Tuning a minibinder against a cupredoxin-like domain

The surface this binder covered was a stretch of strands and loops, with exposed hydrophobic side chains bordered by acidic ones. It belonged to our target, an EfeO-type cupredoxin-like domain-containing protein from the Sinorhizobium/Ensifer group. All structures and binding changes here were computed, not measured.

The target sequence: MRAVILLTMVGTVSASVCHAGERRIGMAGMAYSPSMIEAKVGDMLVFVNDDTQAHNVLIATVGFSTDLGKQDPGSQTTLTVRKSGRFDVECVIHEGMHARVVVRP

The starting binder, 73 residues long: SEEEAELFLRAMEILERNGEEAFDRFFERNFPNFRVFQRIYERYRRNPRGGRRLLERIYRRYREYFEDRRYRD

This is the structural model for those sequences.
Amino acid sequence: MRAVILLTMVGTVSASVCHAGERRIGMAGMAYSPSMIEAKVGDMLVFVNDDTQAHNVLIATVGFSTDLGKQDPGSQTTLTVRKSGRFDVECVIHEGMHARVVVRP
Amino acid sequence: SEEEAELFLRAMEILERNGEEAFDRFFERNFPNFRVFQRIYERYRRNPRGGRRLLERIYRRYREYFEDRRYRD
Repeated sequence: MRAVILLTMVGTVSASVCHAGERRIGMAGMAYSPSMIEAKVGDMLVFVNDDTQAHNVLIATVGFSTDLGKQDPGSQTTLTVRKSGRFDVECVIHEGMHARVVVRP
Repeated sequence: SEEEAELFLRAMEILERNGEEAFDRFFERNFPNFRVFQRIYERYRRNPRGGRRLLERIYRRYREYFEDRRYRD
């Protein structure tokens, strides 16, 4: 009597939402890139300094104020957006360096 | 907070009317409570020309914020 056992491998579907809600913002050439960011509540903004100079991630907008500090070359910092609205990101070292973030619900 | 933003607007008006010495005294009196503005103020002290442009940009945005609120209220 031959028993045929067919083992069905339930394939694990890795839902590679590999950056569920991540938004990358580069800092290079004395600029944020992109300088206009759309995000949703819960998204994580990842600021990466690709420049050879230090920059800042500072937010002075009413209701969103945050100072993520000085970002040396090659560093990165993150900000999880927790509410909808609009805010501006500034570099206090390079006063013309500015980005706007719009956060949807 | 809105209170911090109102205080910043007042500081900028002091700077325009009464000069830097009055502005510095006002800021120092309120300094421990304004972490973000502390960073901006420190930059202004080291580089008044460049730091002034950032202060004025934030001032304009704060004025617009409160003008919009007043219009809604």

The binder's third and fourth helices lay over the target's Leu58, Ala60, Val62 and Val92, with arginines reaching toward nearby acids. A script made each mutant by swapping residues in the best binder so far, the incumbent.

1. The first mutant changed arginine 35 to proline and isoleucine 40 to leucine, both in helix 3. Arg35 had no lasting contact, while Ile40 rested on target Leu58. Engagement was predicted to be enhanced, and this became the incumbent. Leu40 kept that partner, and Pro35 grazed target Asp67. Leucine may have fitted better, but neither swap was tested alone.

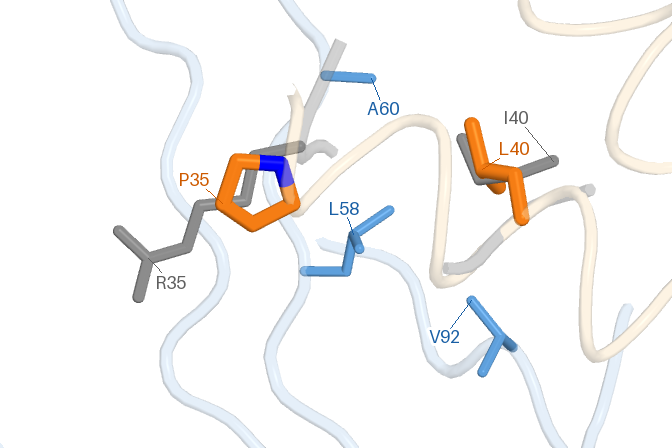
Isoleucine 40 to leucine and arginine 35 to proline are shown with old side chains gray, new ones orange, and target Leu58, Ala60 and Val92 blue. These views use one predicted model apiece and draw its polar contacts as dashes; only those that persist from model to model count as bonds in the text.

2. Next came alanine 22 to glutamate, phenylalanine 37 to tyrosine and tyrosine 71 to arginine, on three different helices, none in steady contact with the target. The complex was expected to form more readily, and the swaps stayed. The new residues made no steady contacts either, although binder Ala5 now met target Val62, so the benefit was perhaps indirect.

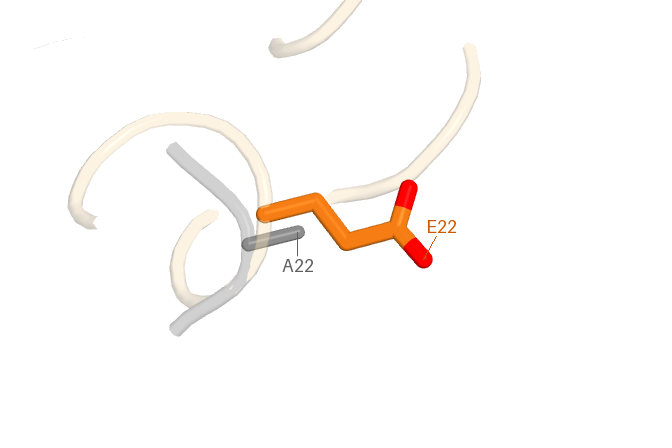
Alanine 22 to glutamate is shown, with no target residue near enough to draw.

3. This mutant took valine 36 to aspartate, arginine 53 to tyrosine and arginine 61 to tyrosine. Val36 had nestled among target Leu58, Ala60 and their neighbours; on helix 4, Arg53 had paired with target Glu95, and Arg61 with target Asp88 and Glu90. The computed verdict was severe impairment, and the incumbent stood. No reliable pose emerged. Burying a charge while removing salt bridges was a plausible cause.

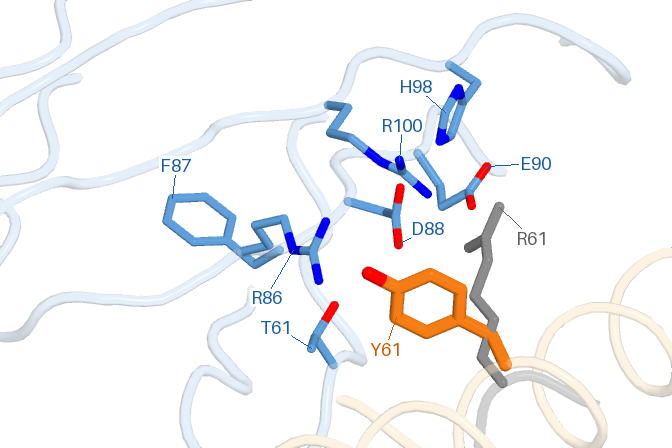
Arginine 61 to tyrosine is laid onto the earlier design's pose, beside target Asp88, Glu90, His98 and Arg100.

4. Here the swaps were arginine 46 to alanine and tyrosine 62 to histidine. Arg46 had no regular partner; Tyr62, on helix 4, touched target Ala60 and Val62 and hydrogen-bonded to the former's backbone. Checked in silico, this looked like an upgrade, and it was kept. His62 retained only the Val62 contact. The hydrogen bond seemed dispensable, but the contacts did not explain the gain.

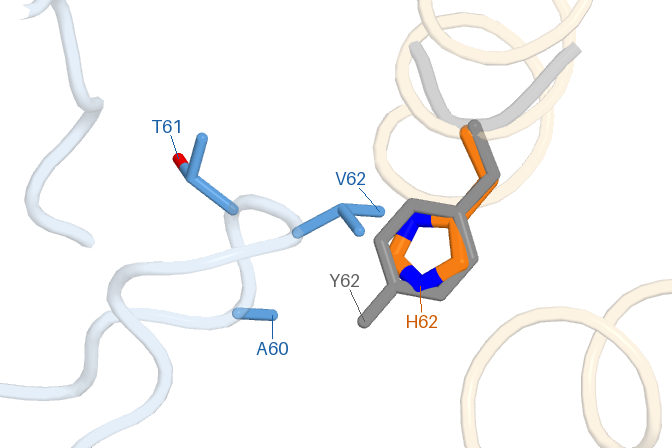
Tyrosine 62 to histidine appears beside target Ala60, Thr61 and Val62.

5. Then came arginine 39 to leucine, arginine 43 to serine and tyrosine 65 to isoleucine. Arg39 had lain across target Leu58 and Val92 and paired with Asp67; Arg43 had held target Val92 and Ile93; Tyr65 had covered target Val62. Predicted engagement was greatly impaired, and the mutant was dropped. Leu39 and Ile65 kept hydrophobic contacts, while Ser43 only brushed Val92. Losing the Asp67 salt bridge, along with binder Arg61's bridge to target Glu90, may have contributed.

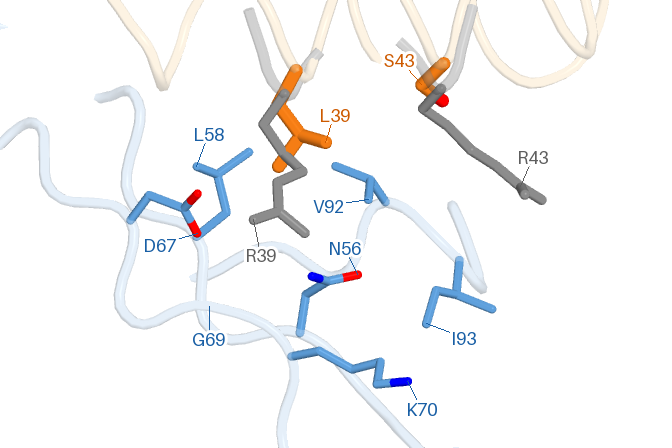
Arginine 39 to leucine and arginine 43 to serine appear with target Leu58, Asp67, Val92 and Ile93.

6. Arginine 43 to methionine came with arginine 61 to lysine. Arg43 had hydrogen-bonded to the backbone of target Val92 and Ile93, and Arg61 had engaged target Asp88, Glu90 and His98. The complex was predicted to form less readily, so the incumbent remained. Met43 leaned on Val92, while Lys61 made no salt bridges and sat near the target's positive Arg100. Lysine probably lacked the reach of arginine's broad, forked tip.

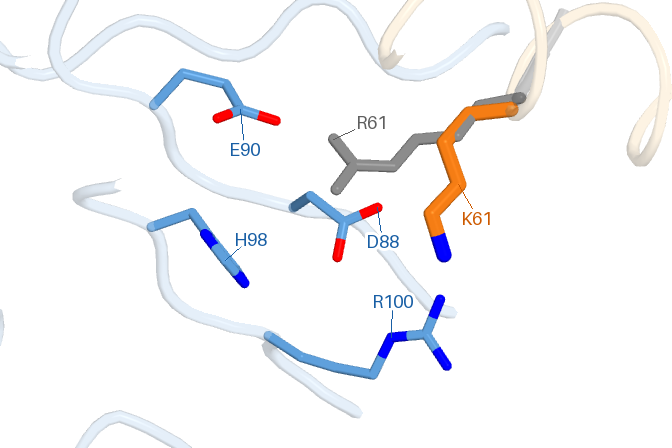
Arginine 61 to lysine is shown among target Asp88, Glu90, His98 and Arg100.

7. A single swap, arginine 43 to glycine, revisited the helix 3 residue bonded to the backbone of target Val92 and Ile93. The modelled verdict was improvement, giving a new incumbent. Gly43 scarcely reached Val92, so contacts alone did not explain it. Perhaps immobilizing and desolvating a long, charged side chain had cost more than its hydrogen bonds repaid.

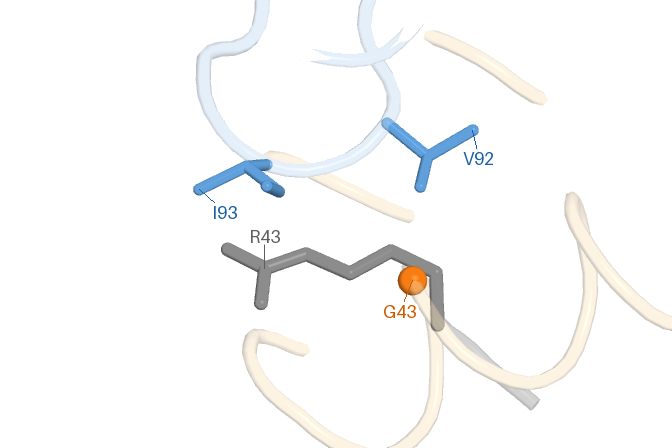
Arginine 43 to glycine appears next to target Val92 and Ile93.

8. This mutant changed alanine 5 to leucine and leucine 40 to phenylalanine. Ala5, on helix 1, had sat against target Val62, and Leu40 against target Leu58. In silico it looked like a major downgrade, and it was discarded. The binder could not be placed with confidence. Either larger side chain might have crowded a close-fitting interface.

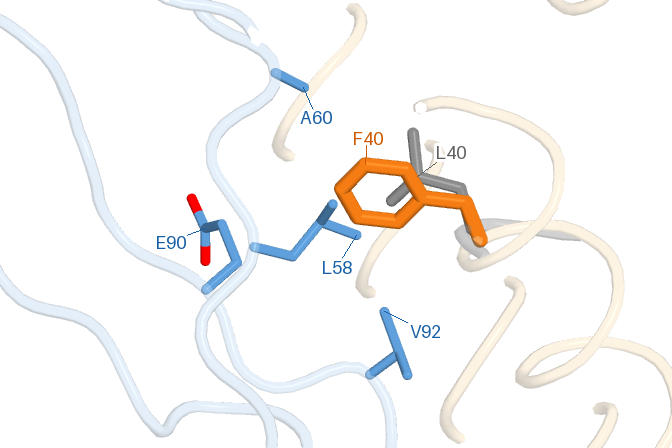
Leucine 40 to phenylalanine is shown with target Leu58, Ala60, Glu90 and Val92.

9. Proline 32 to isoleucine altered a loop residue with no stable target contact. Engagement was predicted to be roughly preserved, and the incumbent kept its place. Ile32 found no partner either. Binder Arg57 gained a hydrogen bond to the backbone of target Glu95 while binder Ala5 left target Val62, shifts that may have been minor or offsetting.

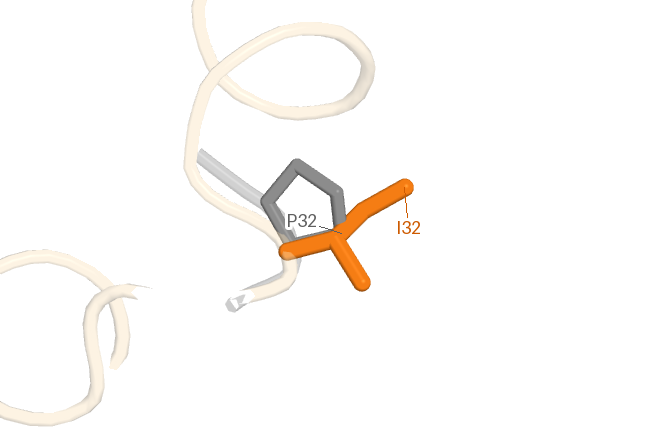
Proline 32 to isoleucine is shown, with no target residue within drawing range.

10. Three swaps fell on helix 4: arginine 52 to glutamine, arginine 61 to asparagine and arginine 69 to glutamine. Only Arg61 had steady partners, bridging target Asp88 and Glu90. The complex was expected to form less readily, and the swaps were dropped. Asn61 just skimmed Asp88. A short, neutral amide presumably could not replace the salt bridges, though the reduced positive charge overall may also have mattered.

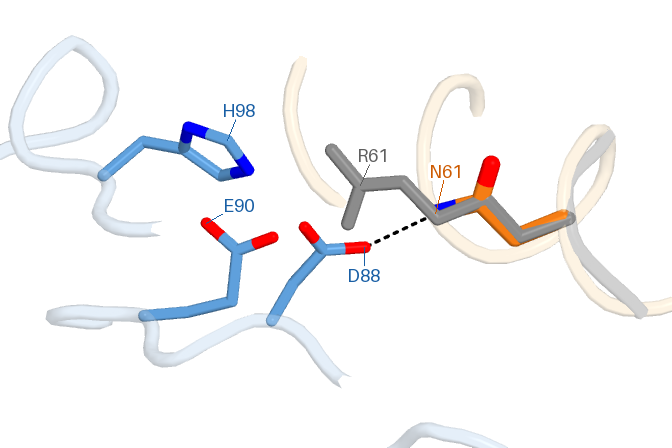
Arginine 61 to asparagine appears beside target Asp88, Glu90 and His98.

11. Next were leucine 40 to valine and glycine 43 to serine. Leu40 had pressed on target Leu58, while Gly43 hardly met target Val92. The predicted verdict was heavy impairment, leaving the incumbent in place. Ser43 gained packing and a backbone hydrogen bond at Val92, but Val40 almost lost Leu58. Valine was possibly too short for the gap.

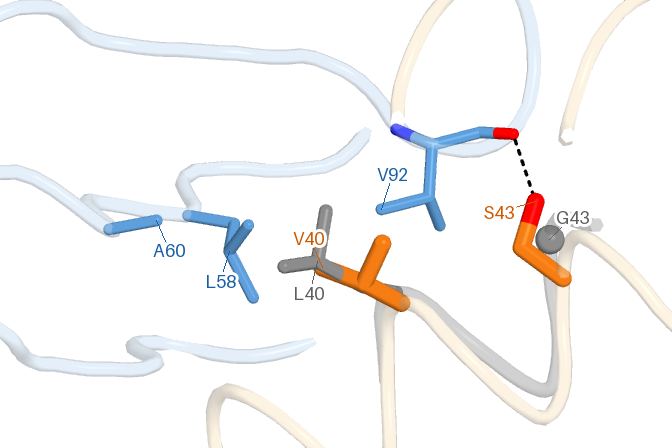
Leucine 40 to valine and glycine 43 to serine are shown with target Leu58, Ala60 and Val92.

12. This mutant carried phenylalanine 31 to leucine, asparagine 33 to glutamine and aspartate 73 to glutamine, all at loop positions without lasting target contacts. By computation it looked like an upgrade, and it became the incumbent. The new residues also lacked partners, leaving the gain unexplained by contacts. Shedding a negative charge might have suited the acidic surface.

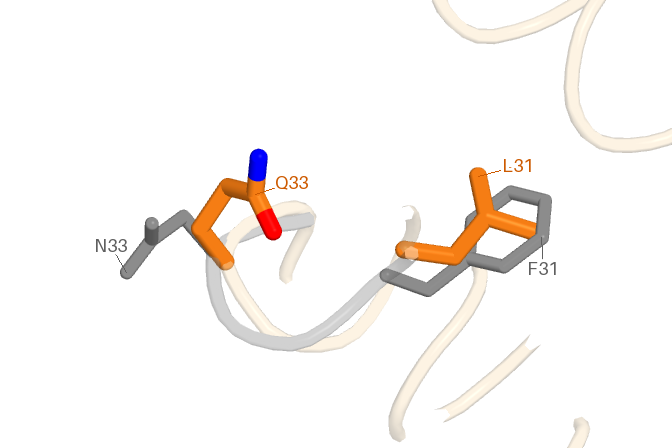
Phenylalanine 31 to leucine and asparagine 33 to glutamine appear with no target residue close enough to draw.

13. Then came arginine 39 to threonine, glycine 43 to tryptophan and arginine 53 to asparagine. The arginines had formed salt bridges with target Asp67 and Glu95 respectively, and Gly43 had grazed target Val92. Modelled engagement was impaired, and the incumbent held. Thr39 and Asn53 hydrogen-bonded to the same acids, while Trp43 lay on target Val92 and Ile93. Neutral hydrogen bonds were perhaps poor substitutes for charge pairs.

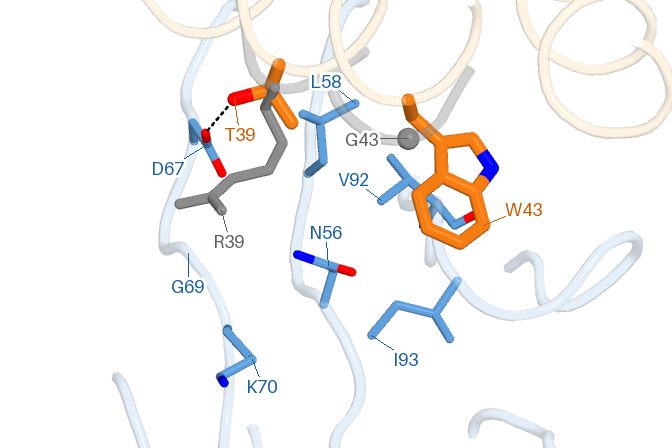
Arginine 39 to threonine and glycine 43 to tryptophan appear with target Leu58, Asp67, Val92 and Ile93.

14. Leucine 9 to valine accompanied tyrosine 37 to phenylalanine. Leu9, in helix 1, had no steady target contact, and Tyr37 brushed target Ala60. The complex was predicted to form less readily, so neither swap stayed. Neither new residue held a target contact. So small a change at the interface explained little; the binder's own packing may have suffered.

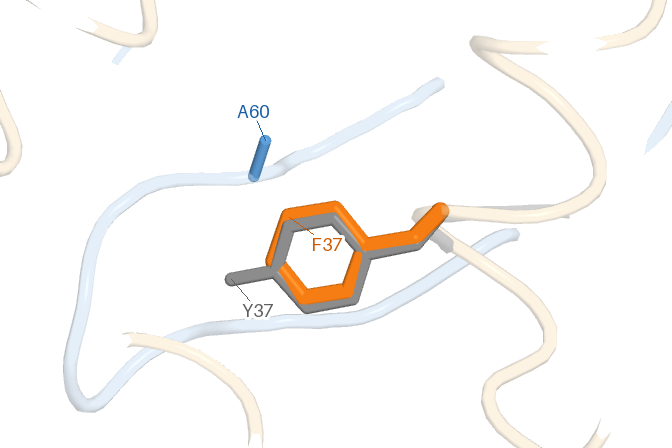
Tyrosine 37 to phenylalanine is shown near target Ala60.

15. Glutamine 33 to asparagine, leucine 40 to isoleucine and glycine 43 to arginine brought back starting residues. Gln33 had no partner, Leu40 rested on target Leu58, and Gly43 skimmed target Val92. The computed verdict was severe impairment, and the incumbent stayed. Ile40 still met Leu58, and Arg43 recovered its backbone bonds and paired with target Glu95, though binder Arg39 lost packing against target Asp67. Together with the first and seventh mutants, this suggested that fit at positions 40 and 43 mattered more than added contacts.

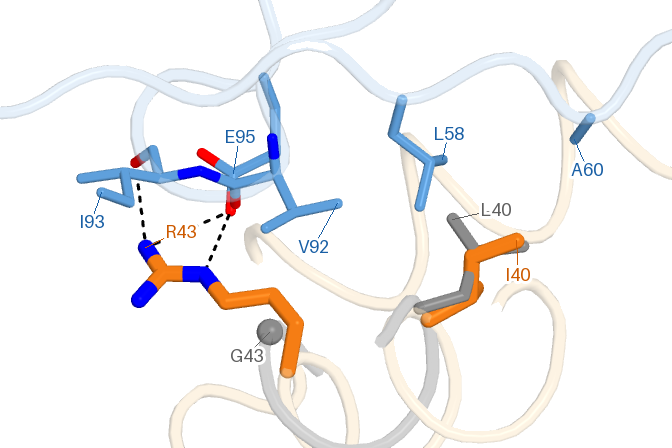
Glycine 43 to arginine and leucine 40 to isoleucine appear with target Leu58, Val92, Ile93 and Glu95.

16. Glutamate 2 to tryptophan changed a helix 1 residue that lightly touched target Val62. Checked in silico, it looked like a large downgrade, and it was set aside. Trp2 settled against Val62, and binder Tyr65 reached target Thr61, so the contacts did not account for the loss. The ring may have been too bulky, or glutamate may have stabilized the start of the helix.

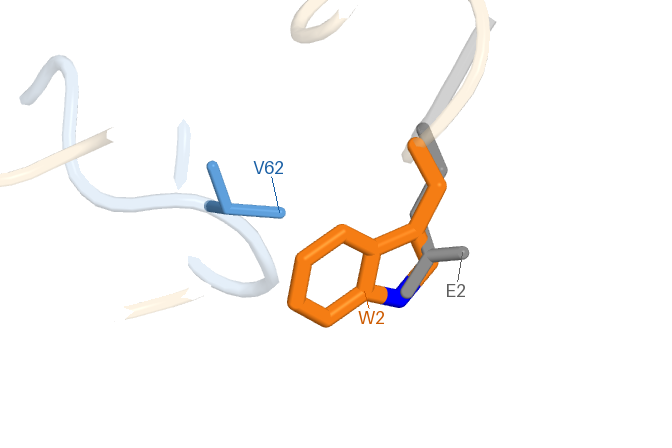
Glutamate 2 to tryptophan is shown beside target Val62.

The best design overall was therefore mutant 12, which also carried the swaps of mutants 1, 2, 4 and 7. It had a confidently modelled interface and was predicted to bind far better than the start.

Its sequence: SEEEAELFLRAMEILERNGEEEFDRFFERNLPQFPVYQRLYEGYRANPRGGRRLLERIYRRHREYFEDRRRRQ

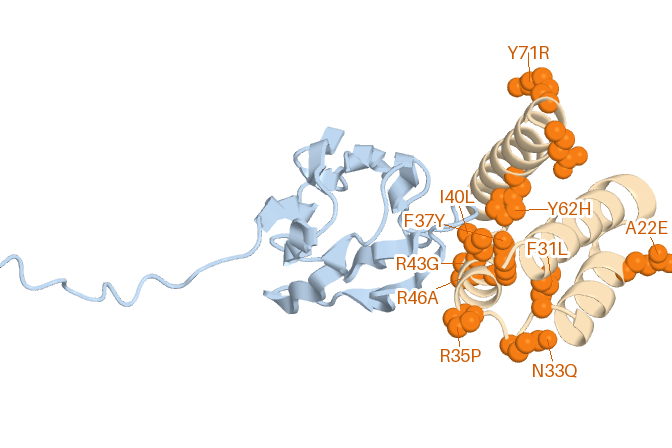
The whole final complex is shown with the target pale blue, the binder pale orange, and side chains that differ from the start as orange spheres.

So what did this target want? The predictions favored a snug hydrophobic centre: binder Val36 and Leu40 on target Leu58, binder Ile58 on target Ala60, and binder Leu54 on target Val92. The binder's small Ala5 and the rings of its His62 and Tyr65 surrounded target Val62. Around that centre they favored arginines, at binder position 39 for target Asp67, and at 53, 57 and 61 for the target's Asp88, Glu90 and Glu95. At binder position 43, glycine fared best despite touching almost nothing.

The predictions disfavored tryptophan at binder position 2, along with mutants that replaced Leu40, put a charge at 36 or removed the bridging arginines, although those swaps always came with others. Above all, they favored moderately sized hydrophobic side chains ringed by charge pairs over bulk that merely added contacts.